The target was a bacterial B3/B4 tRNA-binding domain-containing protein. Its site spanned helices and loops, with a stretch rich in arginine and lysine lying beside a more hydrophobic patch. Changes in binding were judged from predicted structures, so every contact and outcome below was computed rather than measured.

The target sequence was: MLTIDPHPLLEAAAFTTTFPAPLGEITTPESVRVLLTSGATAPLSADEAVRSAVRDLLRHGGYKPTGRGKPSSEYLVRAVGEGALGAINAAVDTCNAVSLHSGLPISVIDLDRATAPFRIGIAKPGEKYVFNASGQEIDLAGLLCLFDAEGPSANGVKDAQRTKTHAGTRRTLSVLWGTRALPGRAREASAWYRRLLEEAGATTEVVTE

The starting design, a 65-residue minibinder, was: DEEDEEEADKEEDREYKEVMKELRALAKAGDIEKIKEILDKYADLLFSGNGNIPEALFKMLVKKQ

The binder's first helix presented acidic side chains to the target's Arg55, Arg59, Arg68, Lys70 and Arg78. Its second helix ended near the target's Tyr75, the following loop reached Asn96 and Val157, and its third helix lay against Ala84 and Ile88. Each mutant was made from, and compared with, the reference, meaning the best design up to that point.

The first mutant combined E5Y and K41W. The binder's Glu5 had formed a salt bridge with target Arg59 and rested on Thr66, while the backbone of Lys41 hydrogen-bonded to target Gln136. The mutant was expected to be a weaker binder. Tyr5 lay against target Arg59, Lys64 and Thr66, and Trp41 kept only the backbone bond. Bonds from the binder to target Lys158 and Asp159 disappeared, suggesting that the bulky pair had disturbed the fit.

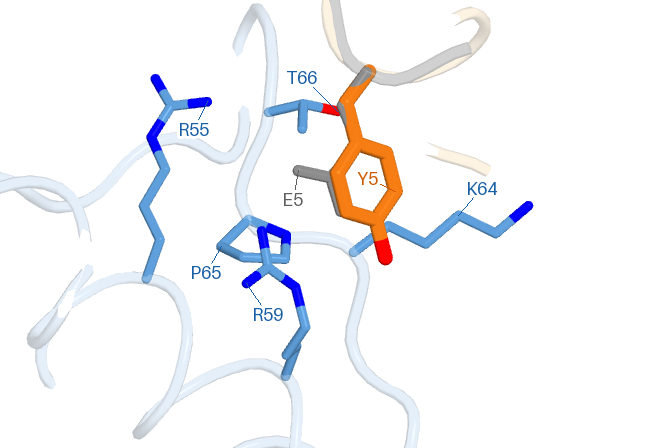
E5Y is shown near target Arg59, Lys64 and Thr66, with the old side chain gray, the new one orange and the target blue. In every panel, a dashed line is a polar contact in that particular model; the text follows the consensus of the predictions, so the two can differ.

F47A and G51D altered the binder's loop, where Phe47 had only grazed target Tyr75 and Gly51 had grazed Lys164. The calculation favored this mutant, which became the reference. The backbone of Ala47 bonded to target Lys158 and the binder's Asp44 engaged Gln136, although Asp51 made little contact. The loop may have settled better without an underused aromatic ring, but the two effects could not be separated.

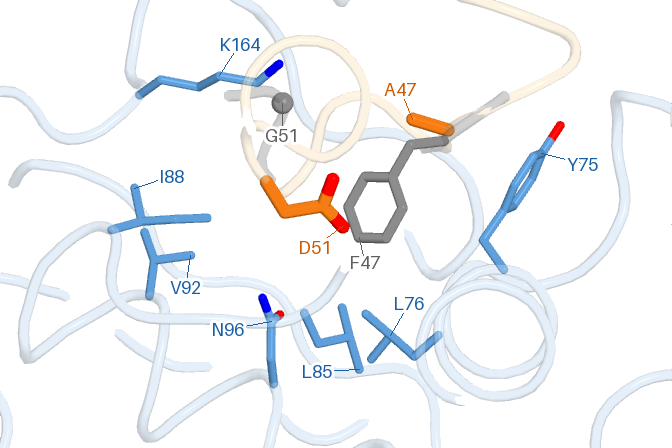
F47A and G51D are shown with target Tyr75, Leu76, Ile88, Asn96 and Lys164.

In the L46I and N50E mutant, the replaced leucine had brushed target Tyr75, and the asparagine had bonded to the backbone of target Asp159. Predicted binding was essentially unchanged, and the reference was retained. Glu50 lay against target Ile88, and the binder's Asp51 gained a bond to Ala133, perhaps offsetting the contacts given up.

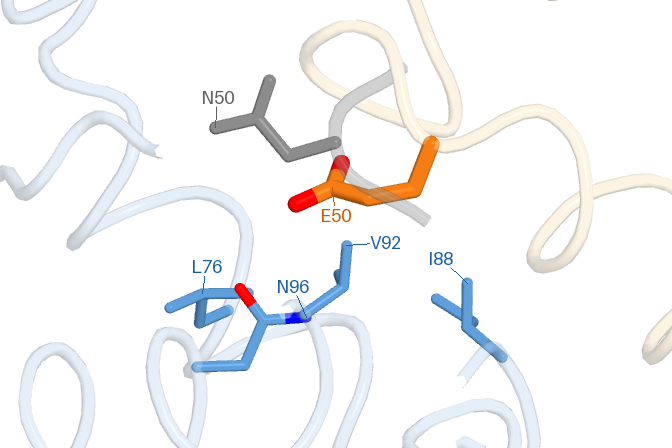
N50E is shown near target Ile88, Val92 and Asn96, with the old binder laid onto the new pose.

E5I and A8G replaced the binder's salt-bridge partner for Arg59 and an alanine at the margin of target Thr66 and Gly67. The calculation neither favored nor disfavored them. Ile5 still rested on Thr66 and Gly8 remained peripheral, implying that this salt bridge was dispensable.

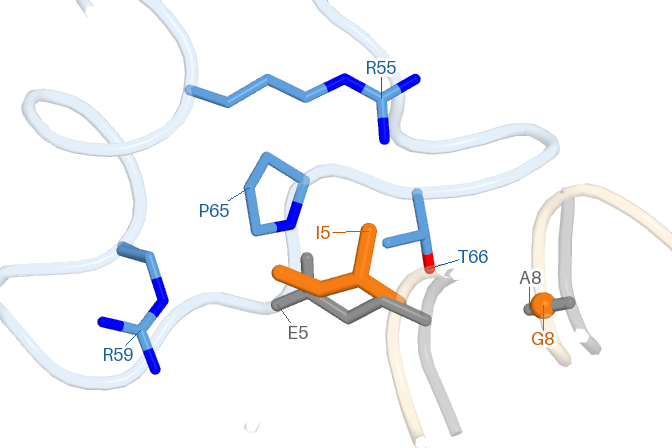
E5I and A8G are shown beside target Arg59 and Thr66.

L45N was paired with A56W. The binder's Leu45 had lain against target Arg68, with its backbone bonded to Arg78, and Ala56 had touched target Ala84. A much weaker binder was predicted. Asn45 kept both contacts and Trp56 spread over target Ala79, Ala84, Leu85 and Ile88, but the binder's Asn52, Ile53 and Leu57 lost packing. The large ring may have displaced its neighbors, or the loss of leucine may have loosened the binder.

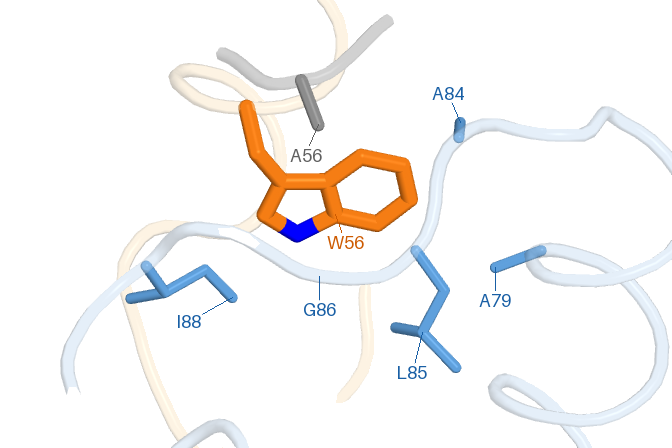
A56W is shown against target Ala79, Ala84, Leu85 and Ile88.

D44E and S48G came next. The binder's Asp44 had paired with target Arg68 and touched Phe131 and Gln136, while Ser48 sat against Ser72 and Tyr75. This mutant was expected to be a stronger binder and replaced the reference. Glu44 formed salt bridges with both Arg68 and Lys158, Gly48 made only light contact, and the binder's Asp51 gained bonds to target Ala133 and Gln161. The longer acid and more flexible loop plausibly helped together.

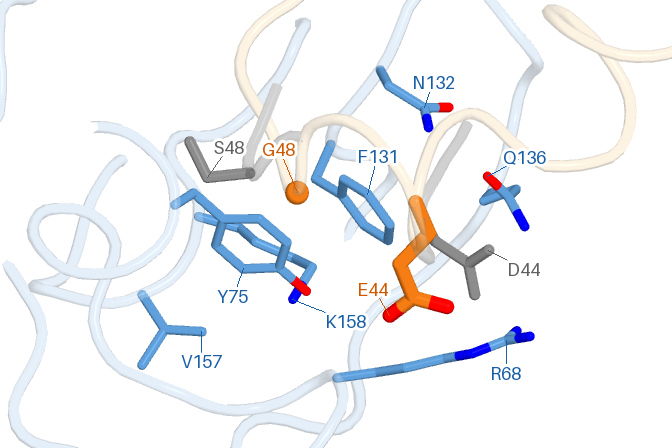
D44E and S48G are shown with target Arg68, Tyr75, Phe131 and Lys158.

D40E and L57M lengthened two binder residues, an aspartate bonded to target Ser134 and a leucine resting on Ala84. The expected affinity stayed about level, so neither was kept. Glu40 lost the bonds to Ser134 while Met57 held its place on Ala84, suggesting some tolerance at both positions.

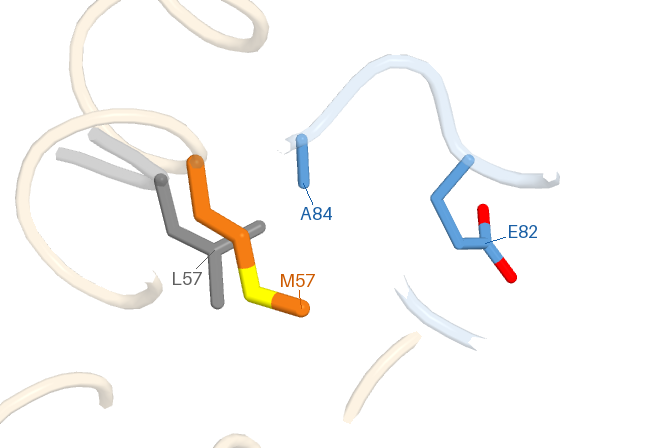
L57M is shown beside target Glu82 and Ala84.

A43S and A56N made two binder alanines polar, the first near target Asn132, Ser134 and Gln136 and the second on Ala84. The calculation was indifferent to the pair. Ser43 remained marginal, and Asn56 bonded to the backbone of target Ala84 and Gly86. Such bonds may merely have replaced those made to water.

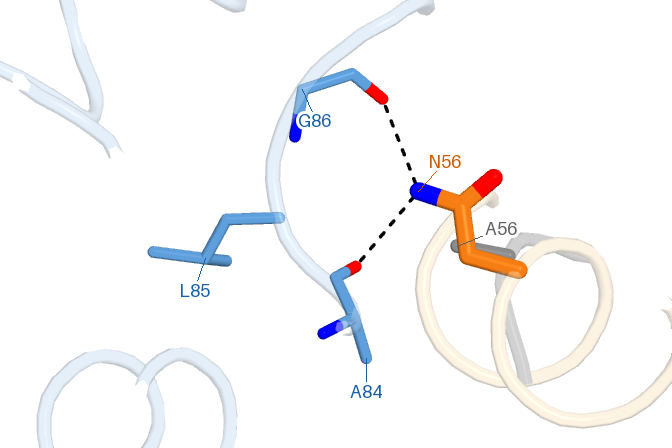
A56N is shown with target Ala84, Leu85 and Gly86.

E5M and A56I put hydrophobic side chains at the binder positions facing Arg59 and Ala84, respectively. This mutant was expected to bind about as well as the reference, which stood. Met5 lay along target Arg59 and Thr66, and Ile56 covered Ala84, Leu85, Gly86 and Ile88. Extra packing at these positions apparently added little.

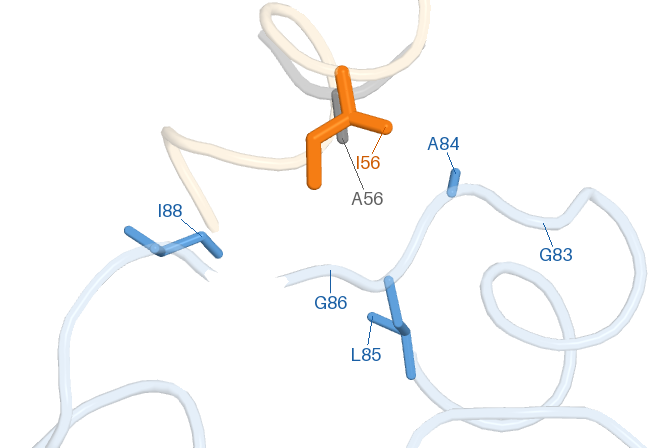
A56I is shown against target Ala84, Leu85, Gly86 and Ile88.

E12T was combined with L46E. The binder's Glu12 had bridged target Lys70 and Arg78 while lying against Gly67 and Arg68, whereas Leu46 scarcely reached Tyr75. The calculation strongly disfavored the mutant. Thr12 retained only Gly67, Glu46 stayed peripheral, and the binder's Glu44 lost its bond to Tyr75. The missing salt bridges offered one explanation, and a charge at a hydrophobic position, possibly needed for the binder's fold, offered another.

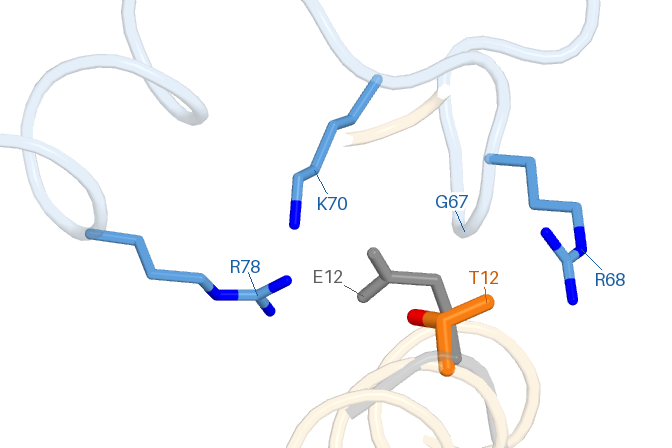
E12T is shown with target Gly67, Arg68, Lys70 and Arg78.

D51N and L57I followed. The binder's Asp51 had bonded to target Ala133 and Gln161 and formed a salt bridge with Lys164, and Leu57 had rested on Ala84. The mutant was favored by the calculation and was carried forward as the reference. Asn51 bonded to the backbone of target Phe131 and Asp159, while Ile57 drew back from Ala84. The backbones of binder residues 44, 47 and 49 gained bonds to target Lys158 or Val157. An amide, which can donate hydrogen bonds as well as accept them, may have suited this exposed backbone, although L57I could also have contributed.

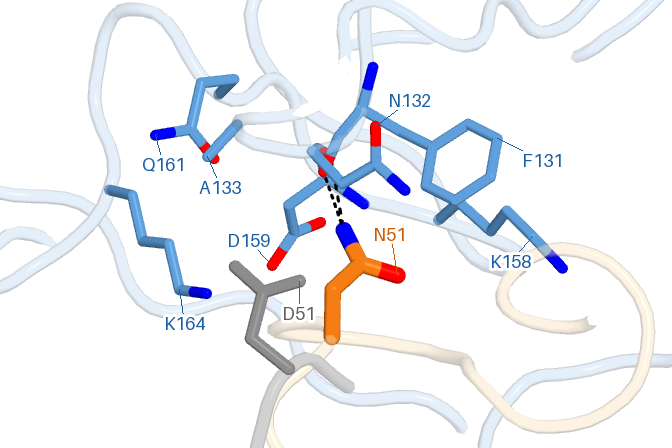
D51N is shown with target Phe131, Ala133, Asp159, Gln161 and Lys164.

L45V and A56N replaced the binder leucine lying on Arg68 and an alanine that now only skirted Ala84 and its neighbors. This mutant was expected to be a weaker binder. Val45 kept the leucine's contacts and Asn56 bonded to the Ala84 backbone, but the binder's Glu44 lost its backbone bonds to target Tyr75 and Lys158. Since A56N had been tolerated earlier, suspicion fell on valine, whose branched side chain is less suited to a helix.

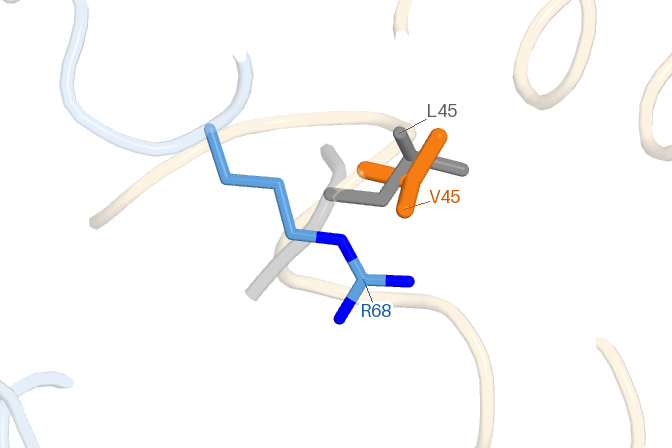
L45V is shown beside target Arg68.

A56N was then paired with I53L, at a binder position nestled against target Tyr75, Leu76 and Ala79. The calculation found no appreciable difference, and the reference remained. Leu53 kept Tyr75 and Ala79, and Asn56 bonded to the backbone of Ala84 and Gly86. Either aliphatic side chain seemed adequate at position 53.

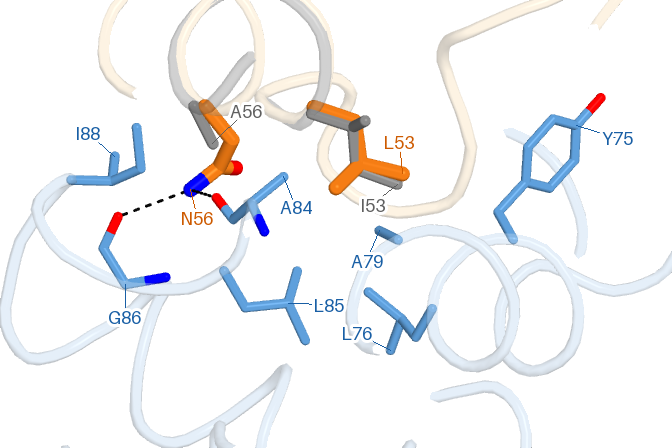
I53L and A56N are shown with target Tyr75, Leu76, Ala79, Ala84 and Gly86.

Y16F accompanied A43S. The binder's Tyr16 had lain against target Arg78 and Glu82, hydrogen-bonding to the latter, and Ala43 had been close to Asn132. Expected binding was much the same, and the mutations were not retained. Phe16 preserved the packing and Ser43 bonded to Asn132, so the tyrosine hydroxyl appeared to be either unnecessary or compensated for.

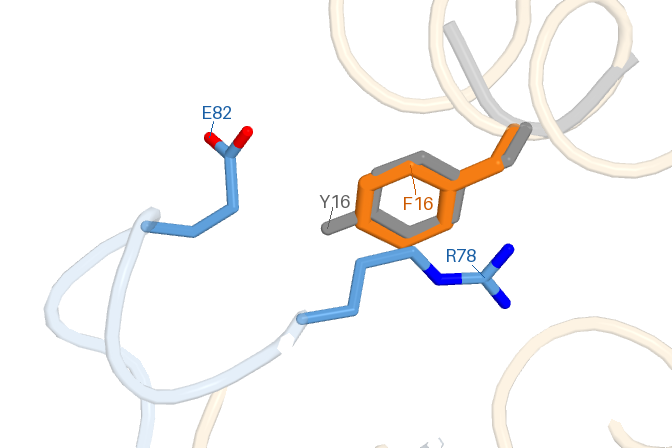
Y16F is shown against target Arg78 and Glu82.

L45H and I57T introduced polar residues in place of the binder's leucine on Arg68 and its isoleucine near Ala84. The mutant was heavily disfavored by the calculation. His45 added a hydrogen bond to Arg68 and Thr57 stayed marginal, yet the binder's Tyr16 and Met20 lost packing on target Glu82, as did Ile53 on Leu76. These scattered losses suggested that the hydrophobic residues had helped to position the binder's helices.

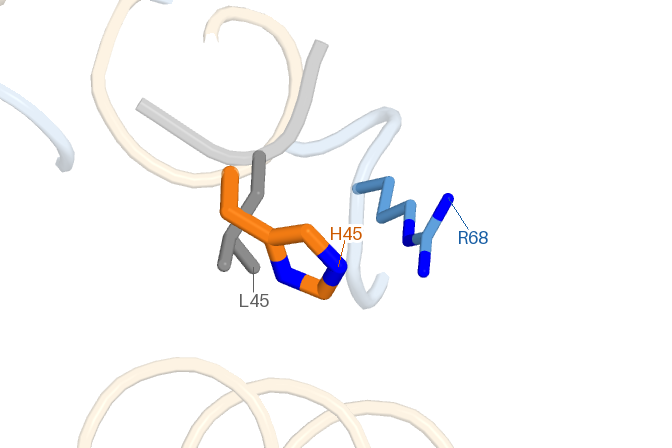
L45H is shown beside target Arg68.

D9Q and E15L removed two charges from the first helix. The binder's Asp9 had paired with target Arg55 and bonded to the Gly67 backbone, and Glu15 had paired with Arg68. The result was expected to be a far weaker binder. Gln9 still hydrogen-bonded to Arg55 and Gly67, but Leu15 hardly reached Arg68. Neutral side chains were probably poor partners for this basic surface, though the cost could not be assigned to either mutation.

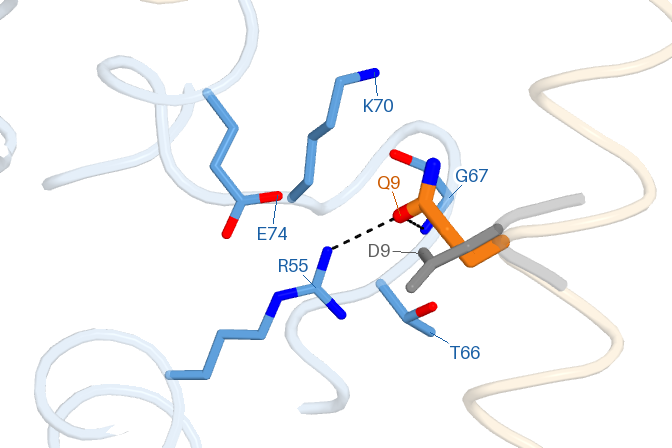
D9Q is shown with target Arg55, Gly67 and Lys70.

D40E was combined with N50D. The binder's Asp40 had bonded to target Ser134, and Asn50 had lain against Val92 and bonded to Asn96. The calculation disfavored this mutant by a wide margin. Neither new residue held a lasting contact, and the binder's Glu44 lost its backbone bonds to Tyr75 and Lys158. D40E had been tolerated in an earlier reference, so a short carboxylate may have fitted poorly beside Val92. Charge alone seemed an insufficient explanation, since glutamate had been accepted at position 50, albeit in an earlier version of the loop.

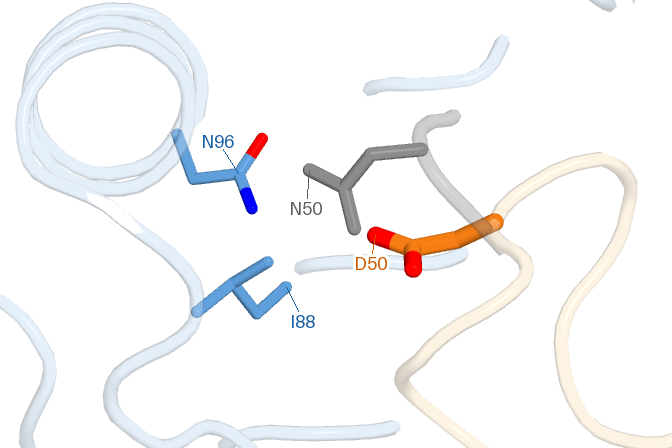
N50D is shown near target Ile88 and Asn96, with the old binder laid onto the new pose.

The best design was therefore the reference established by D51N and L57I. It differed from the start by D44E, F47A, S48G, G51N and L57I, had a confidently predicted interface, and was expected to be a much stronger binder.

Its sequence was: DEEDEEEADKEEDREYKEVMKELRALAKAGDIEKIKEILDKYAELLAGGNNNIPEAIFKMLVKKQ

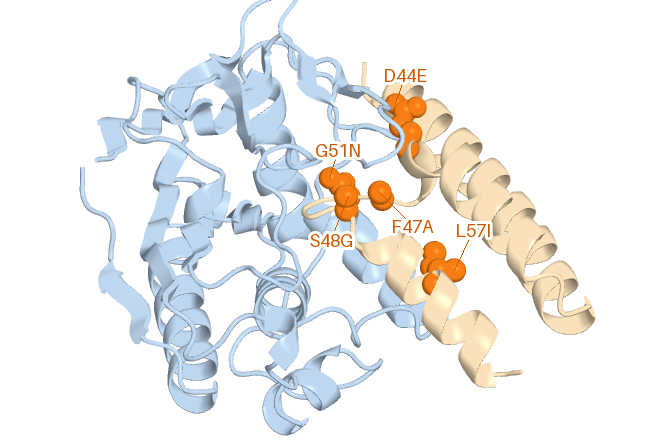
The final complex is shown with the target pale blue, the binder pale orange and the side chains that differ from the start as orange spheres.

Overall, the predictions favored a binder that met the target's basic surface with acids and its exposed backbone with a compact loop. Binder positions 9, 12, 15 and 44 supplied carboxylates to target Arg55, Lys70, Arg78 and Arg68. The preferred loop had small residues at 47 and 48, Gly49 against the backbone of target Val157 and Asp159, and asparagines at 50 and 51. Leucine was preferred at 45, while an aromatic ring at 16 and an aliphatic side chain at 53 provided packing. Positions 5, 43 and 56 accepted several side chains without predicted benefit. Because mutations came in pairs, the warnings were provisional, but the calculation disfavored mutants that neutralized the acids at 9, 12 and 15, replaced Leu45, put a charge at 46 or aspartate at 50, or introduced tryptophan at 41 or 56.